Client: The target is the (S)-ureidoglycine aminohydrolase cupin domain-containing protein from Actinomycetes.

Target sequence: MSSIRKFDPKTIAVESKPRDDSDAQVWANRLYTSADEKQFHGVWQAAPGVHANLPGQETVVVLEGRATVTGQNGASIDVAAGDLVFVDAGEVATWTVHEQLRKVFVINTP

Starting nanobody: AVQLQASGGGFVQPGGSLRLSCAASGFTFSTNTMGWFRQAPGKEREFVSYIGGIKGTTYYADSVKGRFTISRDNSKNTVYLQMNSLRAEDTATYYCAKGYPYDGGFKSDEYAYWGQGTQVTVSS

Modelled complex:
């Protein structure tokens, strides 16, 4: 059944998640999964630590916190609340979270 | 179509061991999170174990830590649950479950597809 849905991403509840490539606590609420399971959208929160990005293209709006995002070739950017961030497919980025970070994520895999 | 076929259950005495297998098809197995859950009669399905798709990171319910080991063989599209030091309270139907690529959880509603289950009975 189709719908139109609205959420407050700053306050929506998130659940503790078992994450494959994180050295600190992660929470998430996956709010959308496409039928072919190639698109995932939601809210993600992480404690300070090192968190590997998932394969695929990711678009992020940072809501709270600070991190350094490092690509596979060593290029990096610092990100904080209010930033719009794009990670190209295949970049294999790492998020080094300095202050507990909350973000909206939109992940697309080919 | 996604298919999950769990096997390896049976009757065992307390302290014994069983190895469950879950053969999977119809999806990209190697990136998919897989889990084991169990359900005793009259109870809700409860989390047993989790294995991630990327690095194979494992998690266990407190009640089975140190006794159960989850593993996967991506060449055979199969996830396993080695159950040692079995106790009467481990008696249940055991279900394997397919999560999502790169994503799973500790709750049953975070899993997309479920196998038929295999019965494990631990009795003295």

Consultant: All structures and binding effects here, however believable, are computed rather than measured.

Client: Numbering straight along each chain, what does Y100A in the binder's CDR3 do?

Consultant: It is predicted to impair binding. Tyr100 rests against the target's Arg30, Thr33 and Glu37, whereas the alanine mutant cannot be placed reliably. A lone methyl group is probably too small to cover that patch.

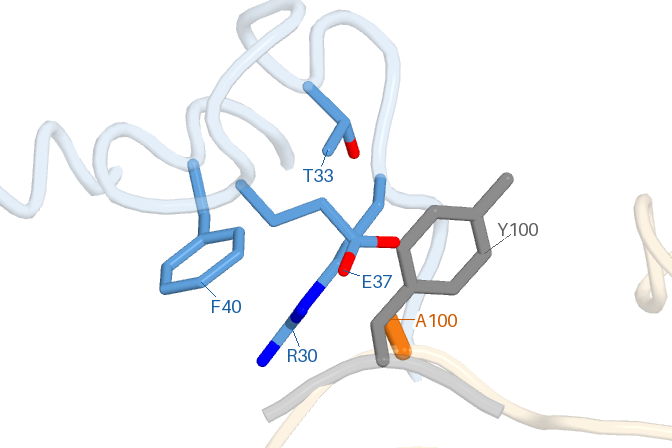
Y100A, with the old side chain gray, the new one orange, and target Arg30, Thr33, Glu37 and Phe40 blue. The close-ups each come from a single predicted structure, whose polar contacts are dashed; only those that persist from model to model count as bonds in the text.

Client: What about I54R, in CDR2?

Consultant: Predicted affinity increases, making this the best design so far. Isoleucine only grazes the target. Arginine forms a salt bridge with target Asp21 and hydrogen-bonds to the Asn53 backbone, while its own backbone bonds to Asp20. A long, positive side chain seems to suit this acidic loop.

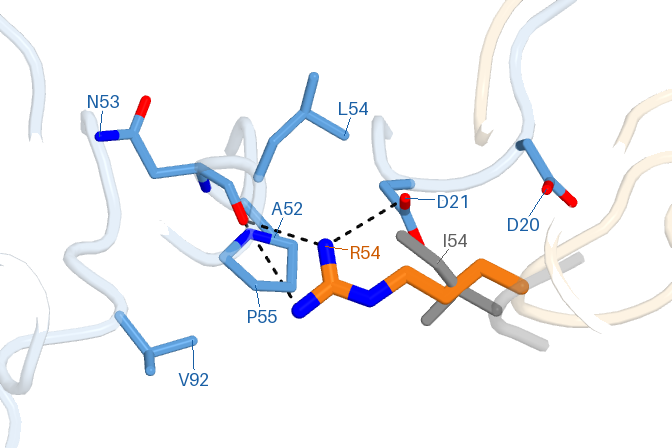
I54R near target Asp20, Asp21, Asn53 and Leu54.

Client: And R54Y together with Y59R, both in CDR2?

Consultant: The pair is expected to reduce affinity. Tyr54 lies against target Asp20 and Pro55 but gives up arginine's polar bonds. Arg59 merely brushes target Pro18 and Arg19, where Tyr59 has close packing and a hydrogen bond. Either swap could be responsible.

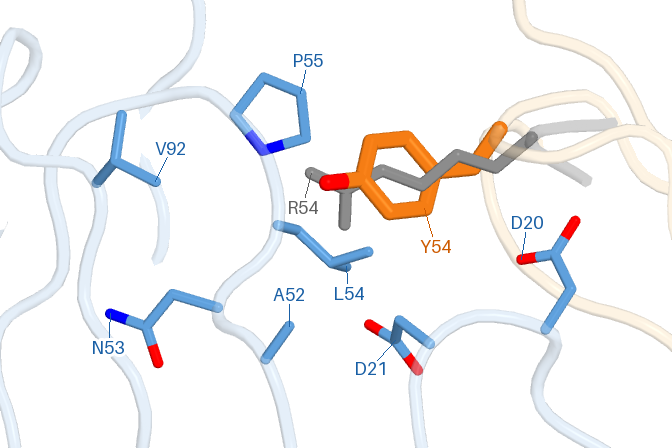
R54Y with target Asp20, Asp21, Asn53 and Pro55.

Client: How does K98Y in CDR3 fare?

Consultant: Predicted affinity decreases. Lys98 pairs with target Glu37, while tyrosine finds no lasting partner. The binder shifts, gaining some aromatic contacts but breaking the salt bridge from its Arg54 to target Asp21. The lost charge pairs may outweigh the gains.

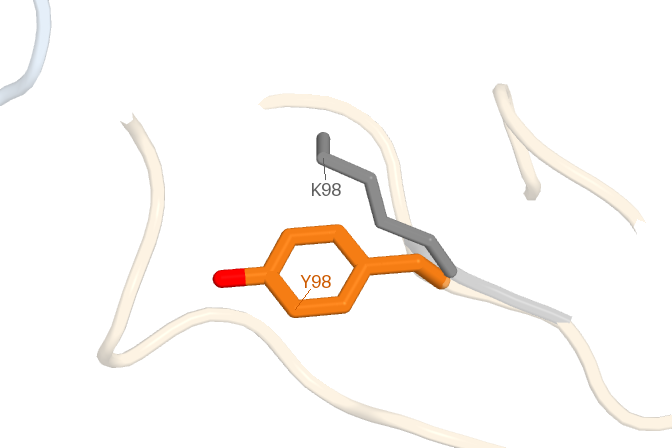
K98Y, with the old binder laid onto the new pose and no target residue near enough to draw.

Client: What happens with E110D, further along CDR3?

Consultant: Predicted binding is about the same, so Glu110 stays. Both acids form a salt bridge with target Lys17 and sit near the like-charged Glu15. Shortening the side chain by one carbon apparently leaves that balance intact.

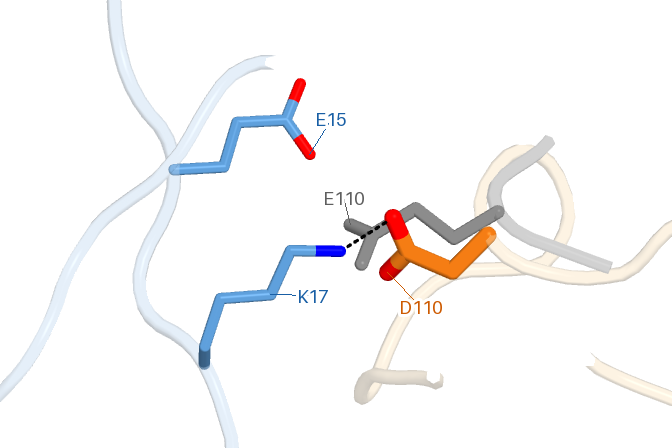
E110D beside target Glu15 and Lys17.

Client: And the mutant with T31I in CDR1 and Y100R in CDR3?

Consultant: Expected affinity hardly moves, and neither swap is kept. Position 31 has no consistent contact either way. Arg100 leans on target Arg30 and Thr33 as tyrosine does, suggesting that a long side chain can stand in for the ring.

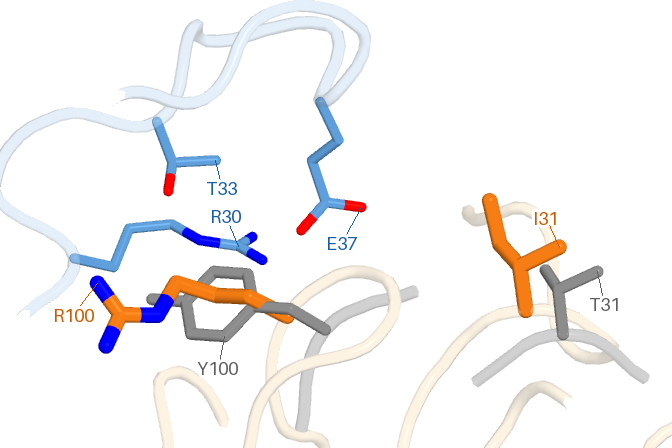
Y100R and T31I, with target Arg30, Thr33 and Glu37.

Client: What does R54D do?

Consultant: It is expected to reduce affinity. Arginine's bonds to target Asp20, Asp21 and Asn53 disappear, and aspartate replaces none of them. Its negative charge is probably repelled by the acidic loop.

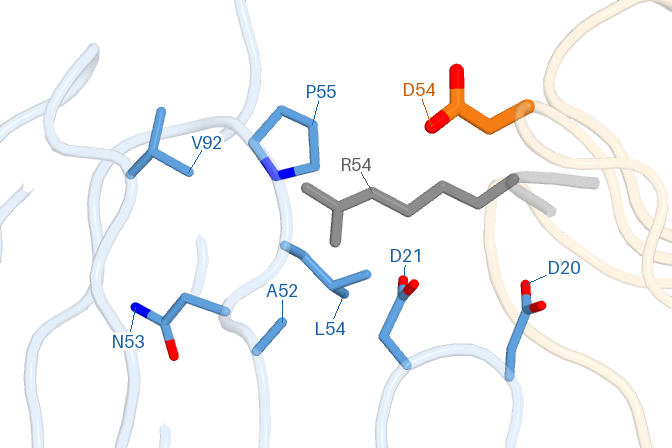
R54D with target Asp20, Asp21 and Asn53.

Client: How about G52H with R54T, in CDR2?

Consultant: Predicted affinity decreases sharply, with no dependable placement of the binder. Gly52 lies just within reach of target Asp20, so histidine may crowd that loop, and threonine cannot supply Arg54's salt bridge. The two effects cannot be separated.

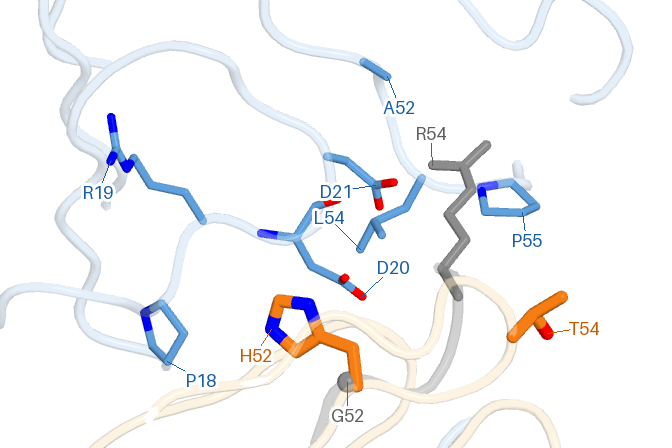
R54T and G52H laid onto the earlier design's pose, with target Pro18, Arg19, Asp20 and Asp21.

Client: And Y59W?

Consultant: It leaves predicted binding essentially unchanged, and Tyr59 stays. Tryptophan still lies against target Pro18 but loses tyrosine's packing and hydrogen bond with target Arg19. Those contacts seem dispensable, at least when a larger ring covers the proline.

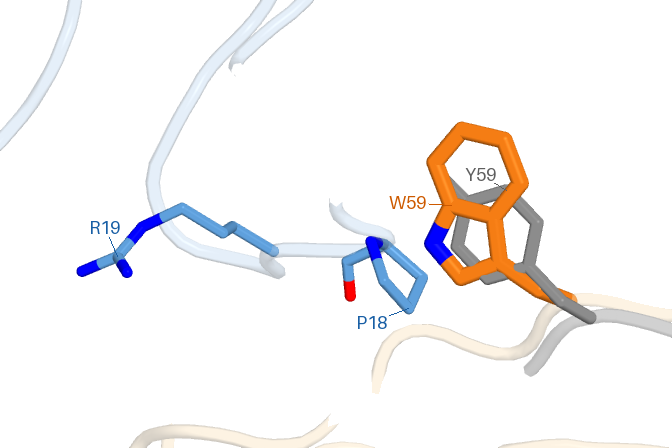
Y59W beside target Pro18 and Arg19.

Client: What comes of G104V, in CDR3?

Consultant: This swap is predicted to impair binding severely. The Gly104 backbone hydrogen-bonds to target Lys17, and the valine mutant has no trustworthy bound arrangement. A branched side chain may lack room, or the loop may need a bend that glycine adopts more easily.

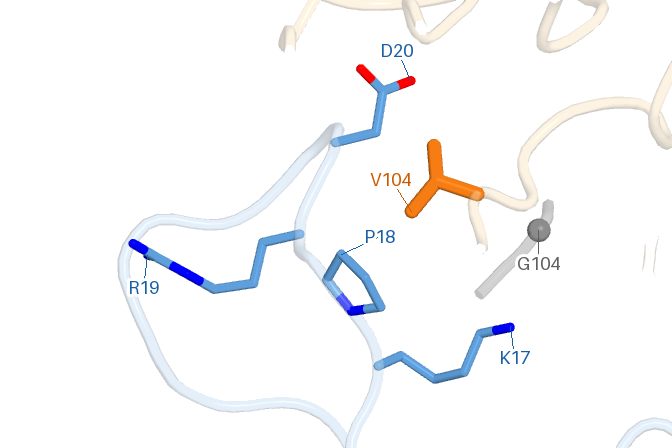
G104V with target Lys17, Pro18, Arg19 and Asp20.

Client: What about K98I combined with Y100H?

Consultant: Together they are expected to reduce affinity. Ile98 cannot keep the salt bridge to target Glu37, and His100 meets target Phe40 instead of Arg30 and Thr33. The binder moves, and its Arg54 loses the bridge to target Asp21. This resembles K98Y, though histidine may contribute too.

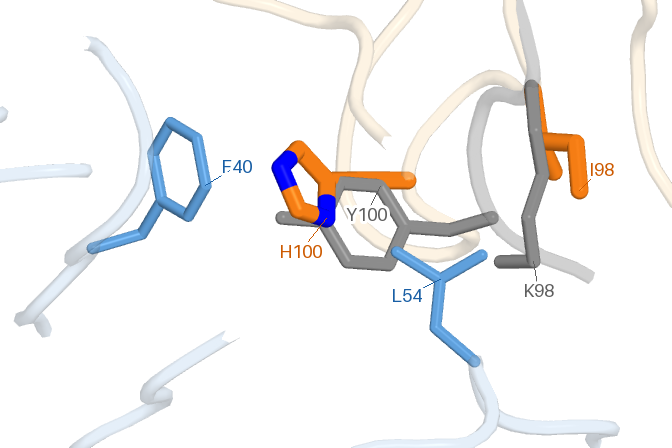
Y100H and K98I, with the old binder laid onto the new pose, near target Phe40 and Leu54.

Client: And F106M, also in CDR3?

Consultant: Predicted affinity decreases. Phe106 sits against target Lys17 and Pro18, while methionine makes no persistent contact. A flat, rigid ring probably covers that surface better than a flexible chain.

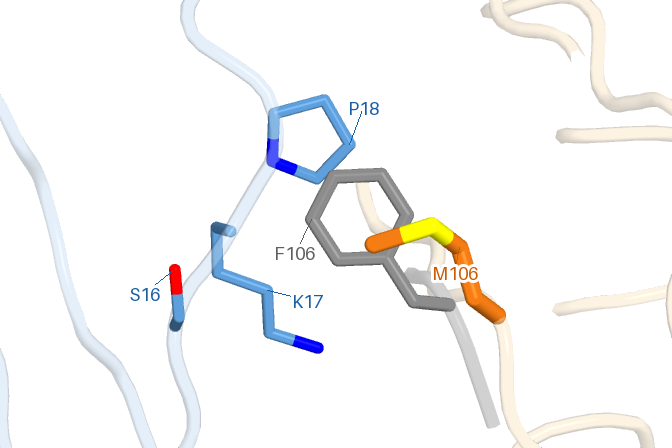
F106M with target Ser16, Lys17 and Pro18.

Client: How does G99Q in the same loop fare?

Consultant: It is expected to enhance affinity, and joins Arg54 in the best design so far. Gly99 has no stable contact, and glutamine only skims target Arg19, but the binder repositions. Its Tyr100 gains a hydrogen bond to target Glu37 and contact with Phe40, and its Tyr102 reaches target Trp44, while some CDR2 contacts go. The benefit may be indirect, although K98Y brings the same gains, so they alone don't explain it.

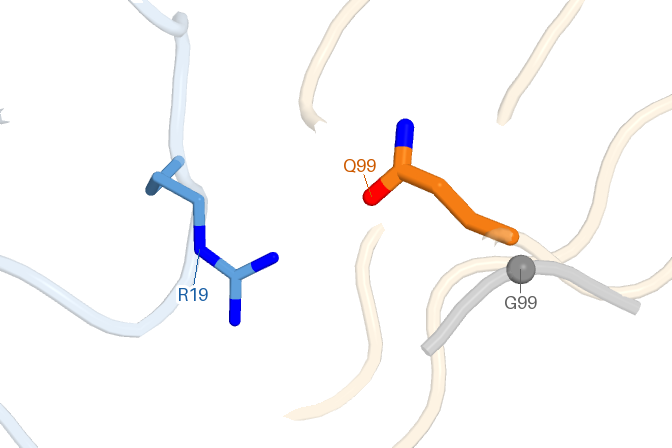
G99Q near target Arg19, with the old binder laid onto the new pose.

Client: What does D103W in CDR3 do?

Consultant: A large decrease in affinity is predicted. Asp103 forms salt bridges with target Lys17 and Arg30, plus a backbone hydrogen bond to Arg19. Tryptophan trades these for packing against target Ala28, Arg30, Phe40, Phe105 and Ile107. That hydrophobic contact apparently cannot replace an acid between two positive charges.

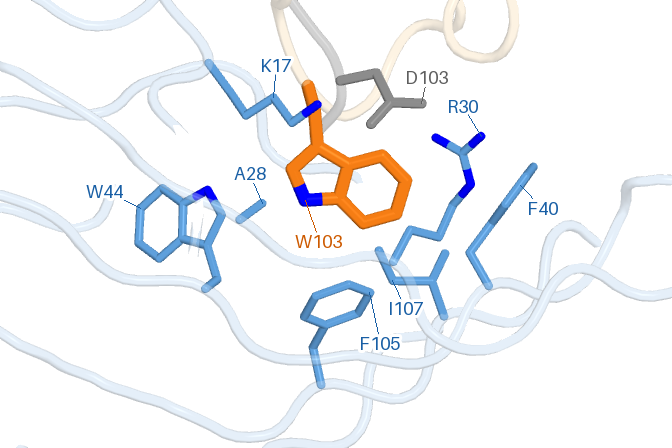
D103W among target Lys17, Ala28, Arg30, Phe40, Phe105 and Ile107.

Client: And R54N with G104W?

Consultant: This mutant is predicted to impair binding greatly. Asn54 still touches target Asp21 but loses arginine's contacts with Asp20 and Ala52. Trp104 presses on target Lys17 and Val26, where glycine only brushes the Lys17 loop. Given G104V, bulk at 104 is a likely cause, though it is not isolated here.

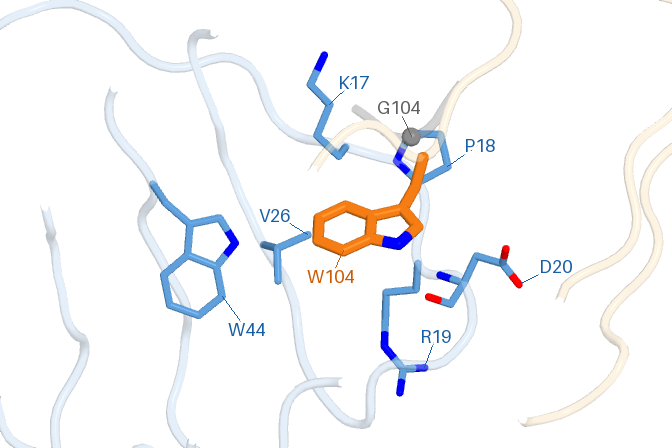
G104W with target Lys17, Pro18, Arg19 and Val26.

Client: What about T57E, in CDR2?

Consultant: No real change in affinity is expected, so Thr57 remains. Its hydrogen bonds to target Asp20 give way to simple packing by glutamate. The contacts don't explain why losing them, and placing two acids together, costs so little.

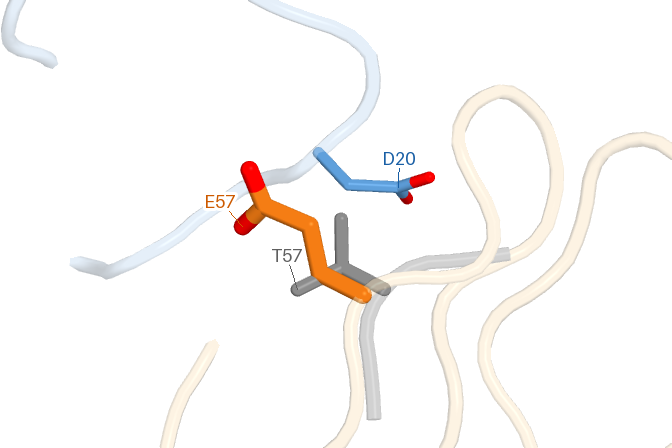
T57E beside target Asp20.

Client: How does Y100I turn out?

Consultant: It is predicted to improve binding and is carried forward. Isoleucine keeps tyrosine's packing against target Arg30 and Phe40, drops Thr33 and Glu37, and bonds through its backbone to Arg19. Binder Gln99 now also hydrogen-bonds to that arginine, and binder Ala112 meets target Glu37. A compact hydrophobic group, still bulkier than alanine, may let the loop settle more snugly.

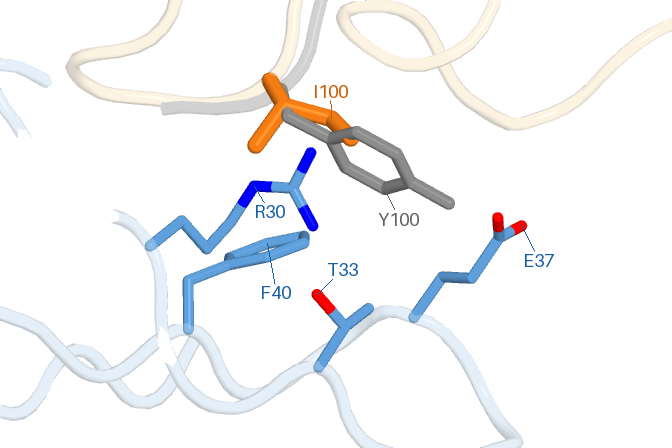
Y100I with target Arg30, Thr33, Glu37 and Phe40.

Client: And R54Y paired with Y113R, at the end of CDR3?

Consultant: Predicted affinity increases, and both swaps are kept. Tyr54 preserves the contacts arginine has in this pose, which no longer include a salt bridge, and adds packing against target Asp20. Arg113 retains Tyr113's hold on target Glu37 and adds hydrogen bonds to target Thr109 and the Pro110 backbone, plausibly through its long reach and multiple donors. Neither swap can take the credit alone.

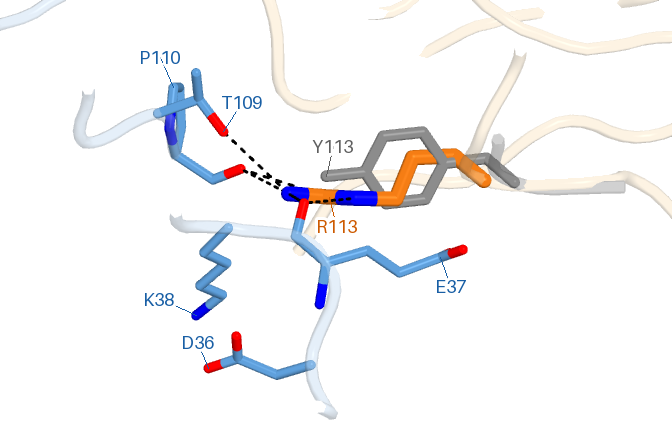
Y113R with target Glu37, Thr109 and Pro110.

Client: Which design is best overall?

Consultant: That mutant, which differs from the start by I54Y, G99Q, Y100I and Y113R. It is predicted to bind far better, with a confidently modelled interface.

Its sequence: AVQLQASGGGFVQPGGSLRLSCAASGFTFSTNTMGWFRQAPGKEREFVSYIGGYKGTTYYADSVKGRFTISRDNSKNTVYLQMNSLRAEDTATYYCAKQIPYDGGFKSDEYARWGQGTQVTVSS

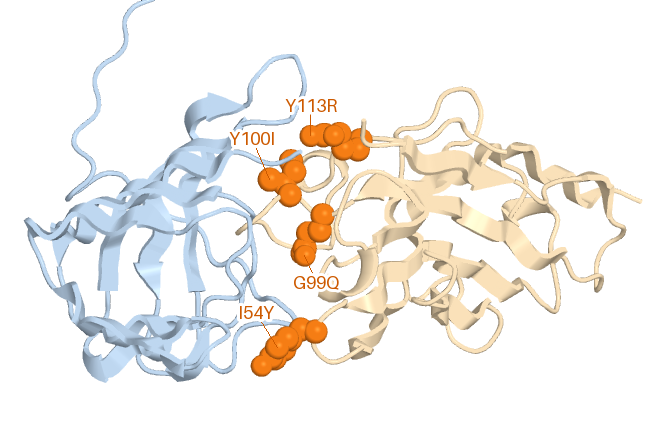
The whole final complex, with the target pale blue, the binder pale orange and side chains that differ from the start as orange spheres.

Client: So what does this target want from a binder?

Consultant: The predictions favor a CDR3 that combines charge pairing with close packing. They call for an acid at 103, facing target Lys17 and Arg30, and accept either acid at 110. Glutamine suits 99 and isoleucine suits 100, both engaging target Arg19. Binder Pro101 and Tyr102 lie against the target's strands around Phe40, Trp44 and Ile107, with the tyrosine hydrogen-bonding to Glu58 and Lys103, though no mutant tests either position.

CDR2 holds the target's acidic loop at Asp20 and Asp21. There the predictions favor arginine at 54, or tyrosine in the later pose when accompanied by Arg113, which reaches the target's C-terminus. Binder position 57 tolerates glutamate, and 59 tryptophan.

They also favor keeping the binder's Gly104 and, less certainly, Gly52. Its Lys98 and Phe106 matter in the earlier pose, although neither is among the final contacts. The swaps to avoid are an acid at 54, alanine at 100, bulk at 104, and a large hydrophobic ring in place of the charge at 103.